# A helical minibinder against a bacterial DUF4926 protein

This site on a bacterial DUF4926 domain-containing protein mixes water-shy and charged groups. Its strands display valine, leucine and isoleucine among glutamates, with a lysine on a nearby loop. A 91-residue helical binder must cover the hydrocarbon while accommodating the charges. All structures and outcomes here are computed, and none is measured.

Target sequence: MKSRYKLLDVVALEKDFPNDGLLKGQVGTIVEELSSNEFIVEFCDNEGKTYSLKVVKSNQIIPLYFYPQTINPDSKHPSV

Starting binder: NKNSFFDFDKLSFEDRIRLLYRRLEILSIIIKYVLKNIKPKPEQKKILEEFLKKIDFMKKYIDNVSEKELEELHKEFEEIREITKEIMKSN

Here is the predicted structure of the unmutated complex.
């Protein structure tokens, strides 16, 4: 059974984790699926160095899309 | 893509150290998760606890390794990771 998120998905935090120095809105990458509902998210600094690794639940993150979004597959507007 | 993070052989020595250190950190989190949230058999629990000690040592040692020693650490990491994955599958 596939979870809502997969390896290498880019996500943002839905809540603060002050004890970990992490804030709502911080962007990270899923680097491990621990279960259908729990993941390890990596947060990197501007040099690409890991500054935090956090176990999060699905409801503590939202998906982010870096690419220009393709309009719905049934849309008349092709991706540019 | 902006780099070849998954091609270990093309990375500088310093980047290979950083990458392995990151992988050790992730593996430590996985093992702690298994110990807390999955109920491994007593023998598996002892193995995982020993792995945490080995990972802690490897993380401390990694900044002082030669290139040959880095290869040996990477091999040991992969062995720990494979056994950890098998324990996760069996539970």
């Amino acid at each position: 059974m596939k979870s809502r998120y997969k390896l290498l998905d880019v996500v943002a935090l839905e809540k603060d984790f002050p004890n970990d120095g992490l804030l709502k809105g911080q962007v990270g990458t899923i680097v491990e699926e621990l279960s259908s509902n729990e993941f390890i998210v990596e947060f990197c600094d501007n040099e690409g160095k890991t500054y935090s690794l956090k176990v999060v639940k699905s409801n503590q993150i939202i998906p982010l899309y870096f690419y220009p979004q393709t309009i719905n597959p049934d849309s008349k507007h092709p991706s540019v | 893509n902006k780099n070849s993070f998954f091609d270990f052989d093309k990375l500088s020595f310093e980047d290979r150290i950083r990458l392995l250190y990151r992988r050790l950190e992730i593996l430590s989190i996985i093992i702690k998760y298994v110990l807390k949230n999955i109920k491994p058999k007593p023998e598996q629990k002892k193995i995982l606890e020993e792995f945490l000690k080995k990972i802690d040592f490897m993380k401390k040692y990694i900044d002082n390794v030669s290139e040959k020693e880095l290869e040996e650490l990477h091999k040991e990491f992969e062995e720990i990771r494979e056994i950890t994955k098998e324990i996760m599958k069996s539970n």

Initially, binder helix 2 lays Glu25, Ile26, Ile29, Ile30 and Tyr33 across the strands, and its Arg22 forms a salt bridge with target Glu42. Each trial modifies the incumbent, the best design so far, and is compared with it.

## Helix 2 and its helix 4 neighbors

Trial 1. What do p.Arg18Trp and p.Ile30Tyr do together?

Result: Predicted affinity falls, and both are dropped. Binder Arg18 grazes target Gly48 and Lys49, whereas tryptophan finds no lasting partner. Tyr30 rests on target Glu32 and Leu34, as isoleucine does. The larger rings seem to add no contact, but neither can be blamed individually.

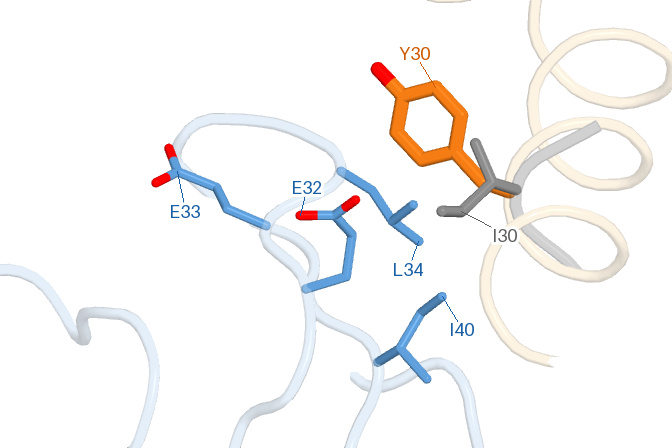
Substitution p.Ile30Tyr beside target Glu32, Glu33, Leu34 and Ile40, with the old side chain gray, the new one orange and target residues blue. Only one of the repeated predictions is pictured each time, with dashes for its possible hydrogen bonds; a bond that most other predictions lack is treated as absent in the text.

Trial 2. How does p.Tyr33Trp fare?

Result: The substitution is computed to be favorable and joins the incumbent. Like tyrosine, Trp33 lies against target Leu34 and Glu38 and hydrogen-bonds to Glu38, but it also reaches Ser35. Its broader ring probably covers more surface while still supplying a hydrogen-bond donor.

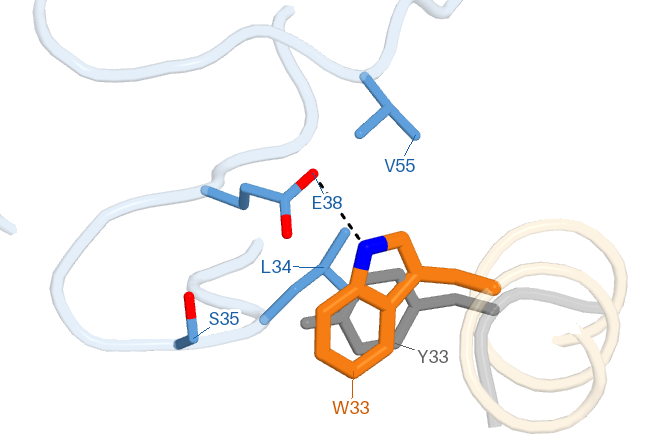
Substitution p.Tyr33Trp with target Leu34, Ser35, Glu38 and Val55.

Trial 3. What follows from p.Arg22Gly with p.Met88Arg?

Result: Predicted affinity holds level, so the incumbent stays. Gly22 gives up the salt bridge to target Glu42 and only brushes Leu53. On helix 4, where methionine skims target Leu34, Arg88 pairs with Glu32 and hydrogen-bonds to the backbone of Glu33 and Leu34. Binder Glu25 also settles against target Leu53, while Ile30 leaves Leu34. Gains and losses may cancel.

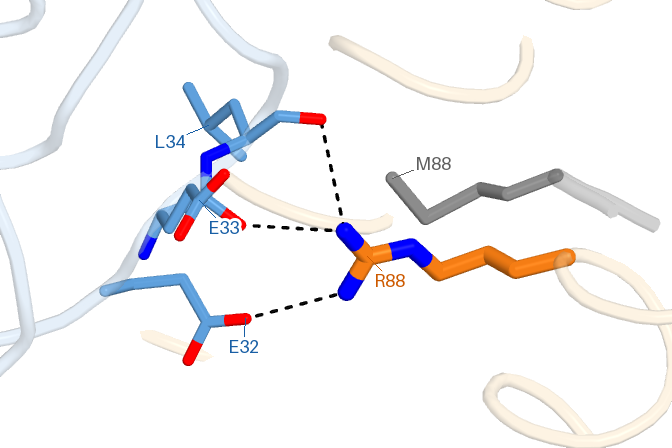
Substitution p.Met88Arg with target Glu32, Glu33 and Leu34.

Trial 4. What happens with p.Arg22Val, p.Ile26Arg and p.Met88Phe?

Result: Predicted affinity falls sharply, and the set is rejected. No reliable binding arrangement emerges. Valine cannot reproduce the salt bridge to target Glu42, and Arg26 puts a charge where isoleucine meets target Val31 and Leu53. Burying that charge could be costly, although the effects of the three substitutions cannot be separated.

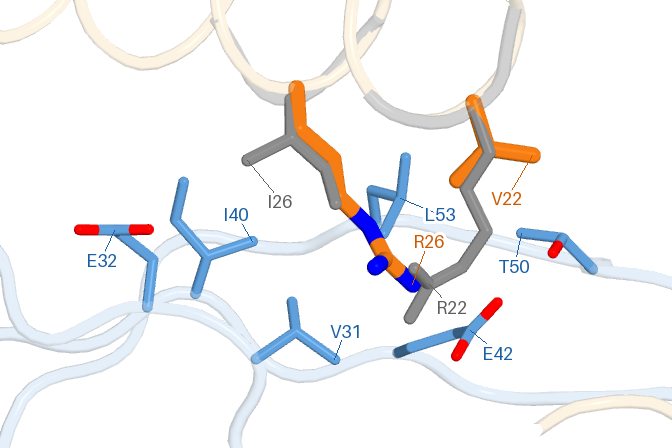
Substitutions p.Ile26Arg and p.Arg22Val, laid onto the earlier pose, with target Val31, Glu32, Ile40, Glu42, Thr50 and Leu53.

Trial 5. What is the effect of p.Ile26Trp with p.Trp33Tyr?

Result: The pair is computed to be strongly unfavorable and is discarded. The binder has no dependable placement. Tyr33 already works in the starting complex, so suspicion falls mainly on Trp26, which may be too bulky for isoleucine's seat on target Val31 and Leu53.

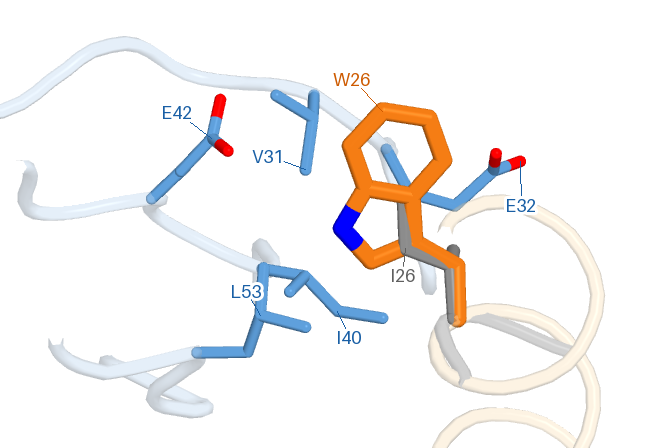
Substitution p.Ile26Trp, laid onto the earlier pose, with target Val31, Glu32, Ile40, Glu42 and Leu53.

Trial 6. What does p.Glu25His do alone?

Result: Predicted affinity falls steeply, so glutamate stays. The complex can no longer be modelled with confidence. In the incumbent, Glu25 makes only glancing contact with target Leu53, too little to explain the loss. Its charge or helix-forming tendency might matter.

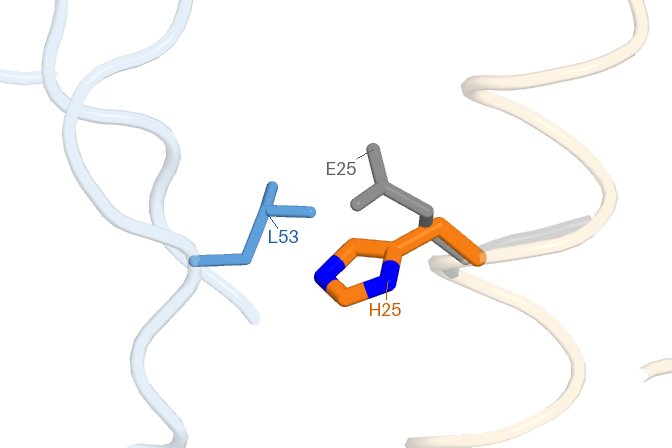
Substitution p.Glu25His, laid onto the earlier pose, with target Leu53.

Trial 7. How do p.Trp33Met and p.Lys85Met fare?

Result: This combination is computed to be highly unfavorable and is set aside. No convincing complex appears. Met33 lacks the ring that covers target Leu34 and Ser35 and the donor for Glu38, while Met85 cannot keep lysine's salt bridge to target Glu32. Either loss, or both, could be responsible.

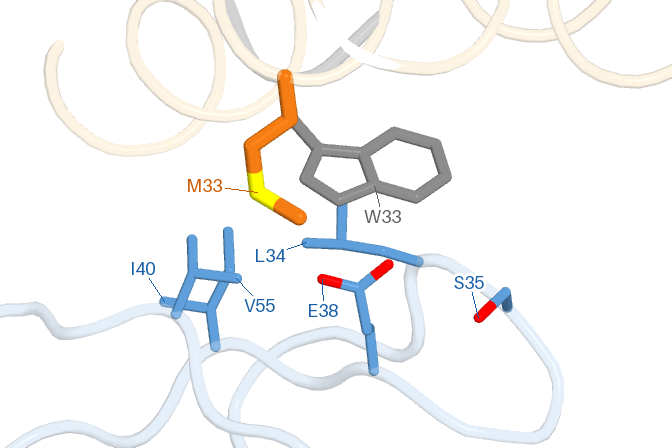
Substitution p.Trp33Met, laid onto the earlier pose, with target Leu34, Ser35, Glu38, Ile40 and Val55.

## The contact face and its surroundings

Trial 8. What comes of p.Lys39Pro with p.Glu78Phe?

Result: Predicted affinity rises, and both are carried forward. Neither loop position 39 nor helix 4 position 78 touches the target steadily, before or after, so contacts do not explain the gain. Proline may stiffen the loop, or phenylalanine may improve the binder's own packing.

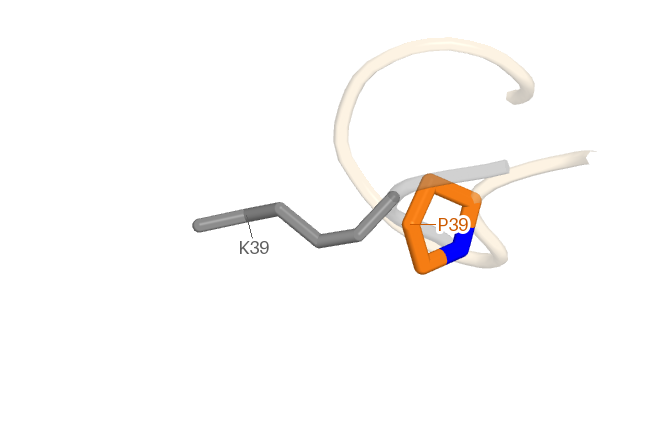
Substitution p.Lys39Pro, with no target residue close enough to draw.

Trial 9. What about p.Ile26Trp with p.Ile30Phe?

Result: A large fall in predicted affinity rules out the pair. No trustworthy pose remains. The original isoleucines fit against target Val31 and Leu53, and Glu32 and Leu34, respectively, and two rings may hold the helix away from the strands. Both Trp26 variants fare badly, though neither isolates that substitution.

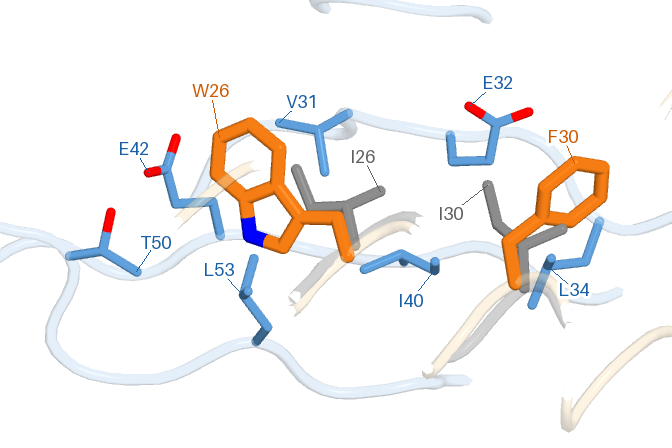
Substitutions p.Ile26Trp and p.Ile30Phe, laid onto the earlier pose, with target Val31, Glu32, Leu34, Ile40, Glu42, Thr50 and Leu53.

Trial 10. What does p.Arg18Asp do alone?

Result: Predicted affinity is essentially unchanged, and the incumbent stands. Arg18 just reaches target Lys49. Aspartate removes a pairing of like charges but makes no steady contact, which may be why the reversal has little effect.

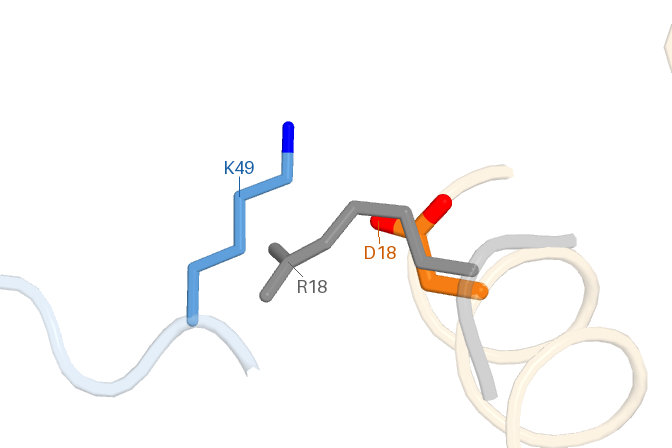
Substitution p.Arg18Asp with target Lys49.

Trial 11. What if p.Arg18Asp accompanies p.Arg23Asp and p.Met88Lys?

Result: The trio is computed to be favorable and enters the incumbent. Asp18 now forms a salt bridge with target Lys49, while position 23 remains without steady contact. Lys88 replaces methionine's light touch on target Leu34 with packing and a backbone hydrogen bond, a job suited to a long chain tipped with a donor. Since Asp18 alone is neutral, the gain probably involves at least one of its companions.

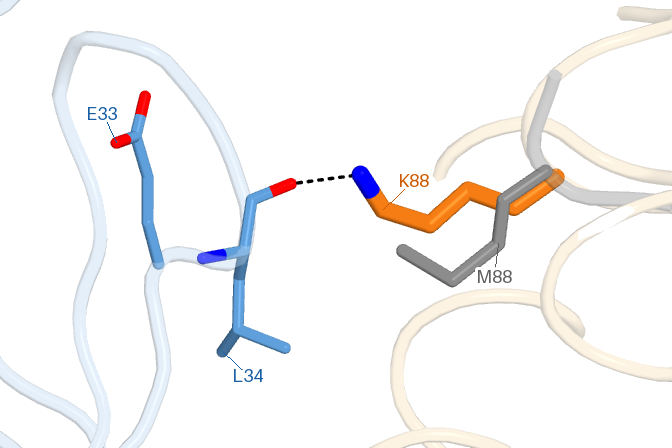
Substitution p.Met88Lys with target Glu33 and Leu34.

Trial 12. How does p.Ile29His fare?

Result: Predicted affinity falls heavily, and isoleucine is retained. Ile29 spans target Ile40 and Leu53, whereas histidine keeps only Ile40. A flat, polar ring appears to be a poor substitute for branched hydrocarbon on this nonpolar patch.

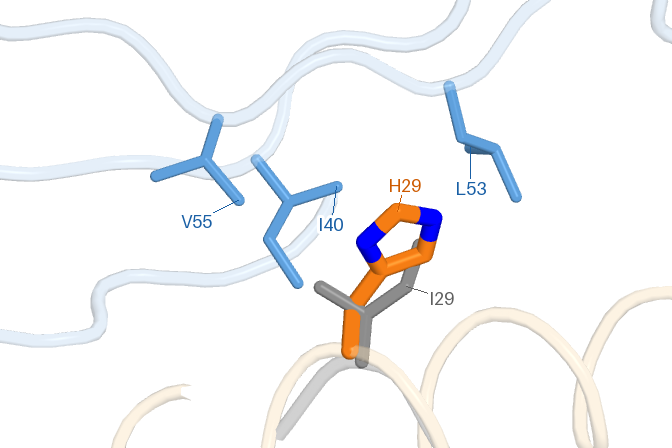
Substitution p.Ile29His with target Ile40, Leu53 and Val55.

## Helices 1, 3 and 4

Trial 13. What do p.Lys54Arg and p.Lys59Leu do?

Result: The pair is computed to be neutral and is not adopted. Both helix 3 positions lack steady target contact with either side chain. The salt bridge from binder Asp18 to target Lys49 disappears, suggesting that it contributes little.

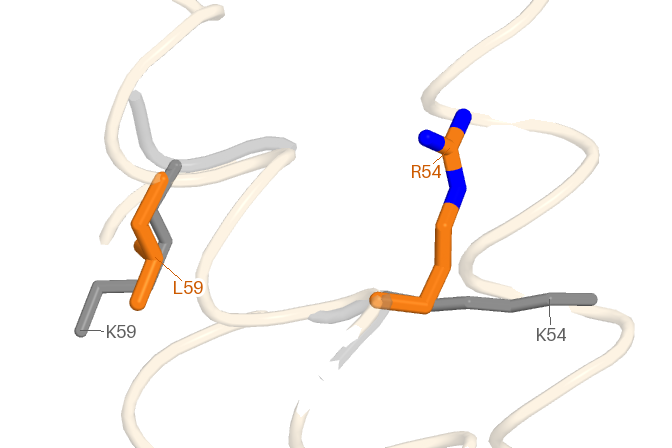
Substitutions p.Lys54Arg and p.Lys59Leu, with no target residue close enough to draw.

Trial 14. What follows from p.Asp56Asn with p.Arg81Tyr?

Result: Predicted affinity hardly moves, leaving the incumbent in place. Neither original residue engages the target steadily, nor does Asn56 on helix 3. Tyr81 on helix 4 grazes target Glu32, apparently too lightly to matter.

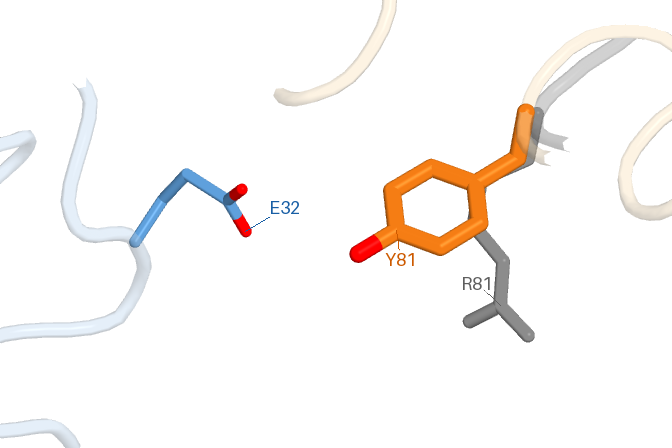
Substitution p.Arg81Tyr with target Glu32.

Trial 15. What is the effect of p.Asn3Glu?

Result: Predicted affinity stays about the same, and asparagine remains. Neither side chain at this helix 1 position holds a target contact, so the added charge presumably has little to act on.

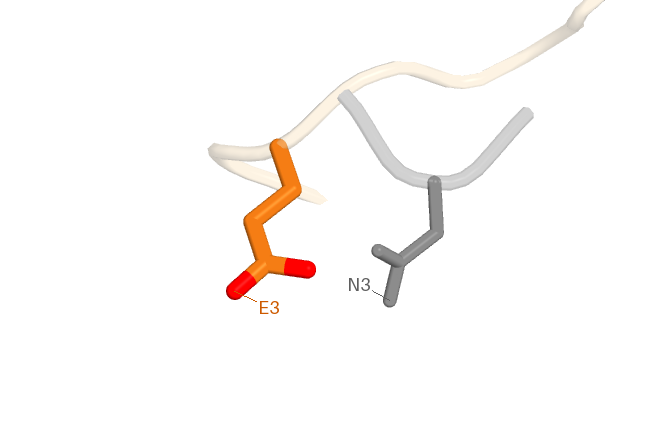
Substitution p.Asn3Glu, with the old binder laid onto the new pose and no target residue close enough to draw.

Trial 16. What does p.Lys59Leu do alone?

Result: It is computed to be neutral and is not kept. Neither lysine nor leucine engages the target, and the position seems indifferent to this loss of charge, in agreement with trial 13.

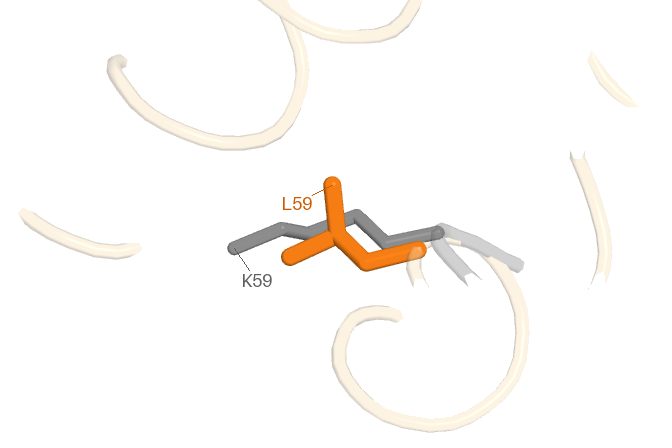
Substitution p.Lys59Leu, with no target residue close enough to draw.

Trial 17. How does p.Ile62Ala fare?

Result: No appreciable change in predicted affinity follows, so the incumbent stays. Position 62 on helix 3 makes no steady target contact either way. Binder Arg81 and Lys88 gain salt bridges to target Glu32, and Lys88 hydrogen-bonds to the Glu33 backbone, yet these additions bring no computed advantage.

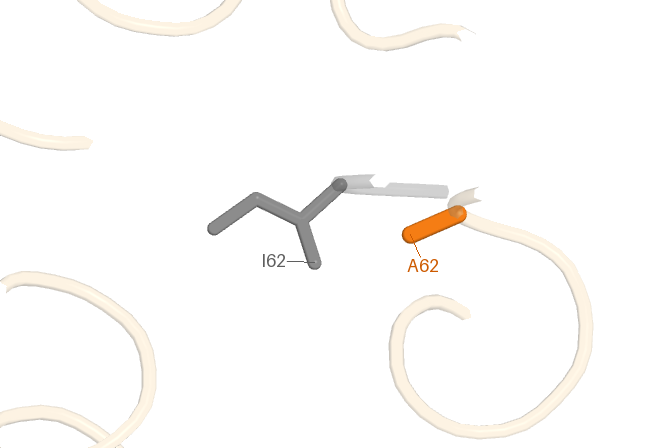
Substitution p.Ile62Ala, with the old binder laid onto the new pose and no target residue close enough to draw.

## The whole interface

The best design comes from trial 11 and carries p.Arg18Asp, p.Arg23Asp, p.Tyr33Trp, p.Lys39Pro, p.Glu78Phe and p.Met88Lys. Its interface is confidently modelled, and its predicted affinity is far above that of the start.

Final binder: NKNSFFDFDKLSFEDRIDLLYRDLEILSIIIKWVLKNIPPKPEQKKILEEFLKKIDFMKKYIDNVSEKELEELHKEFFEIREITKEIKKSN

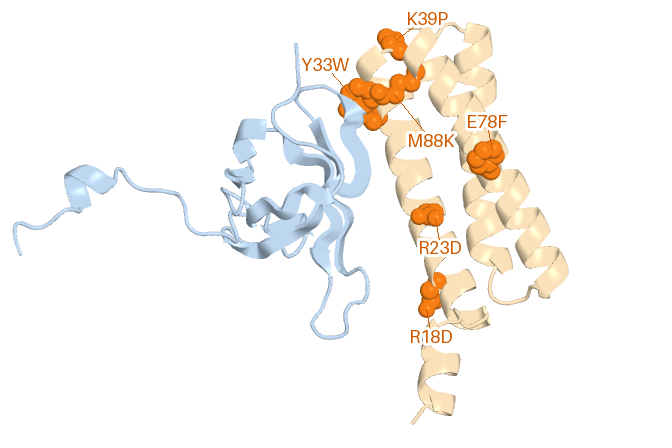
The whole final complex, with the target pale blue, the binder pale orange and side chains that differ from the start as orange spheres.

The predictions favor a row of compact hydrophobic side chains on binder helix 2: Ile26 on target Val31 and Leu53, Ile29 on Ile40 and Leu53, and Ile30 on Glu32 and Leu34. Binder position 33 suits a broad aromatic donor, with tryptophan covering target Leu34 and Ser35 and hydrogen-bonding to Glu38.

Around this core, the favored design pairs binder Arg22 with target Glu42, Lys88 with the Leu34 backbone and, less consistently, Asp18 with Lys49. The individual worth of these polar contacts remains uncertain.

The predictions argue against histidine at binder position 25 or 29. From combined substitutions, they also caution against bulk or charge at 26, rings at 30, and removing the aromatic at 33 together with Lys85. The tested substitutions on helices 1 and 3 make little computed difference.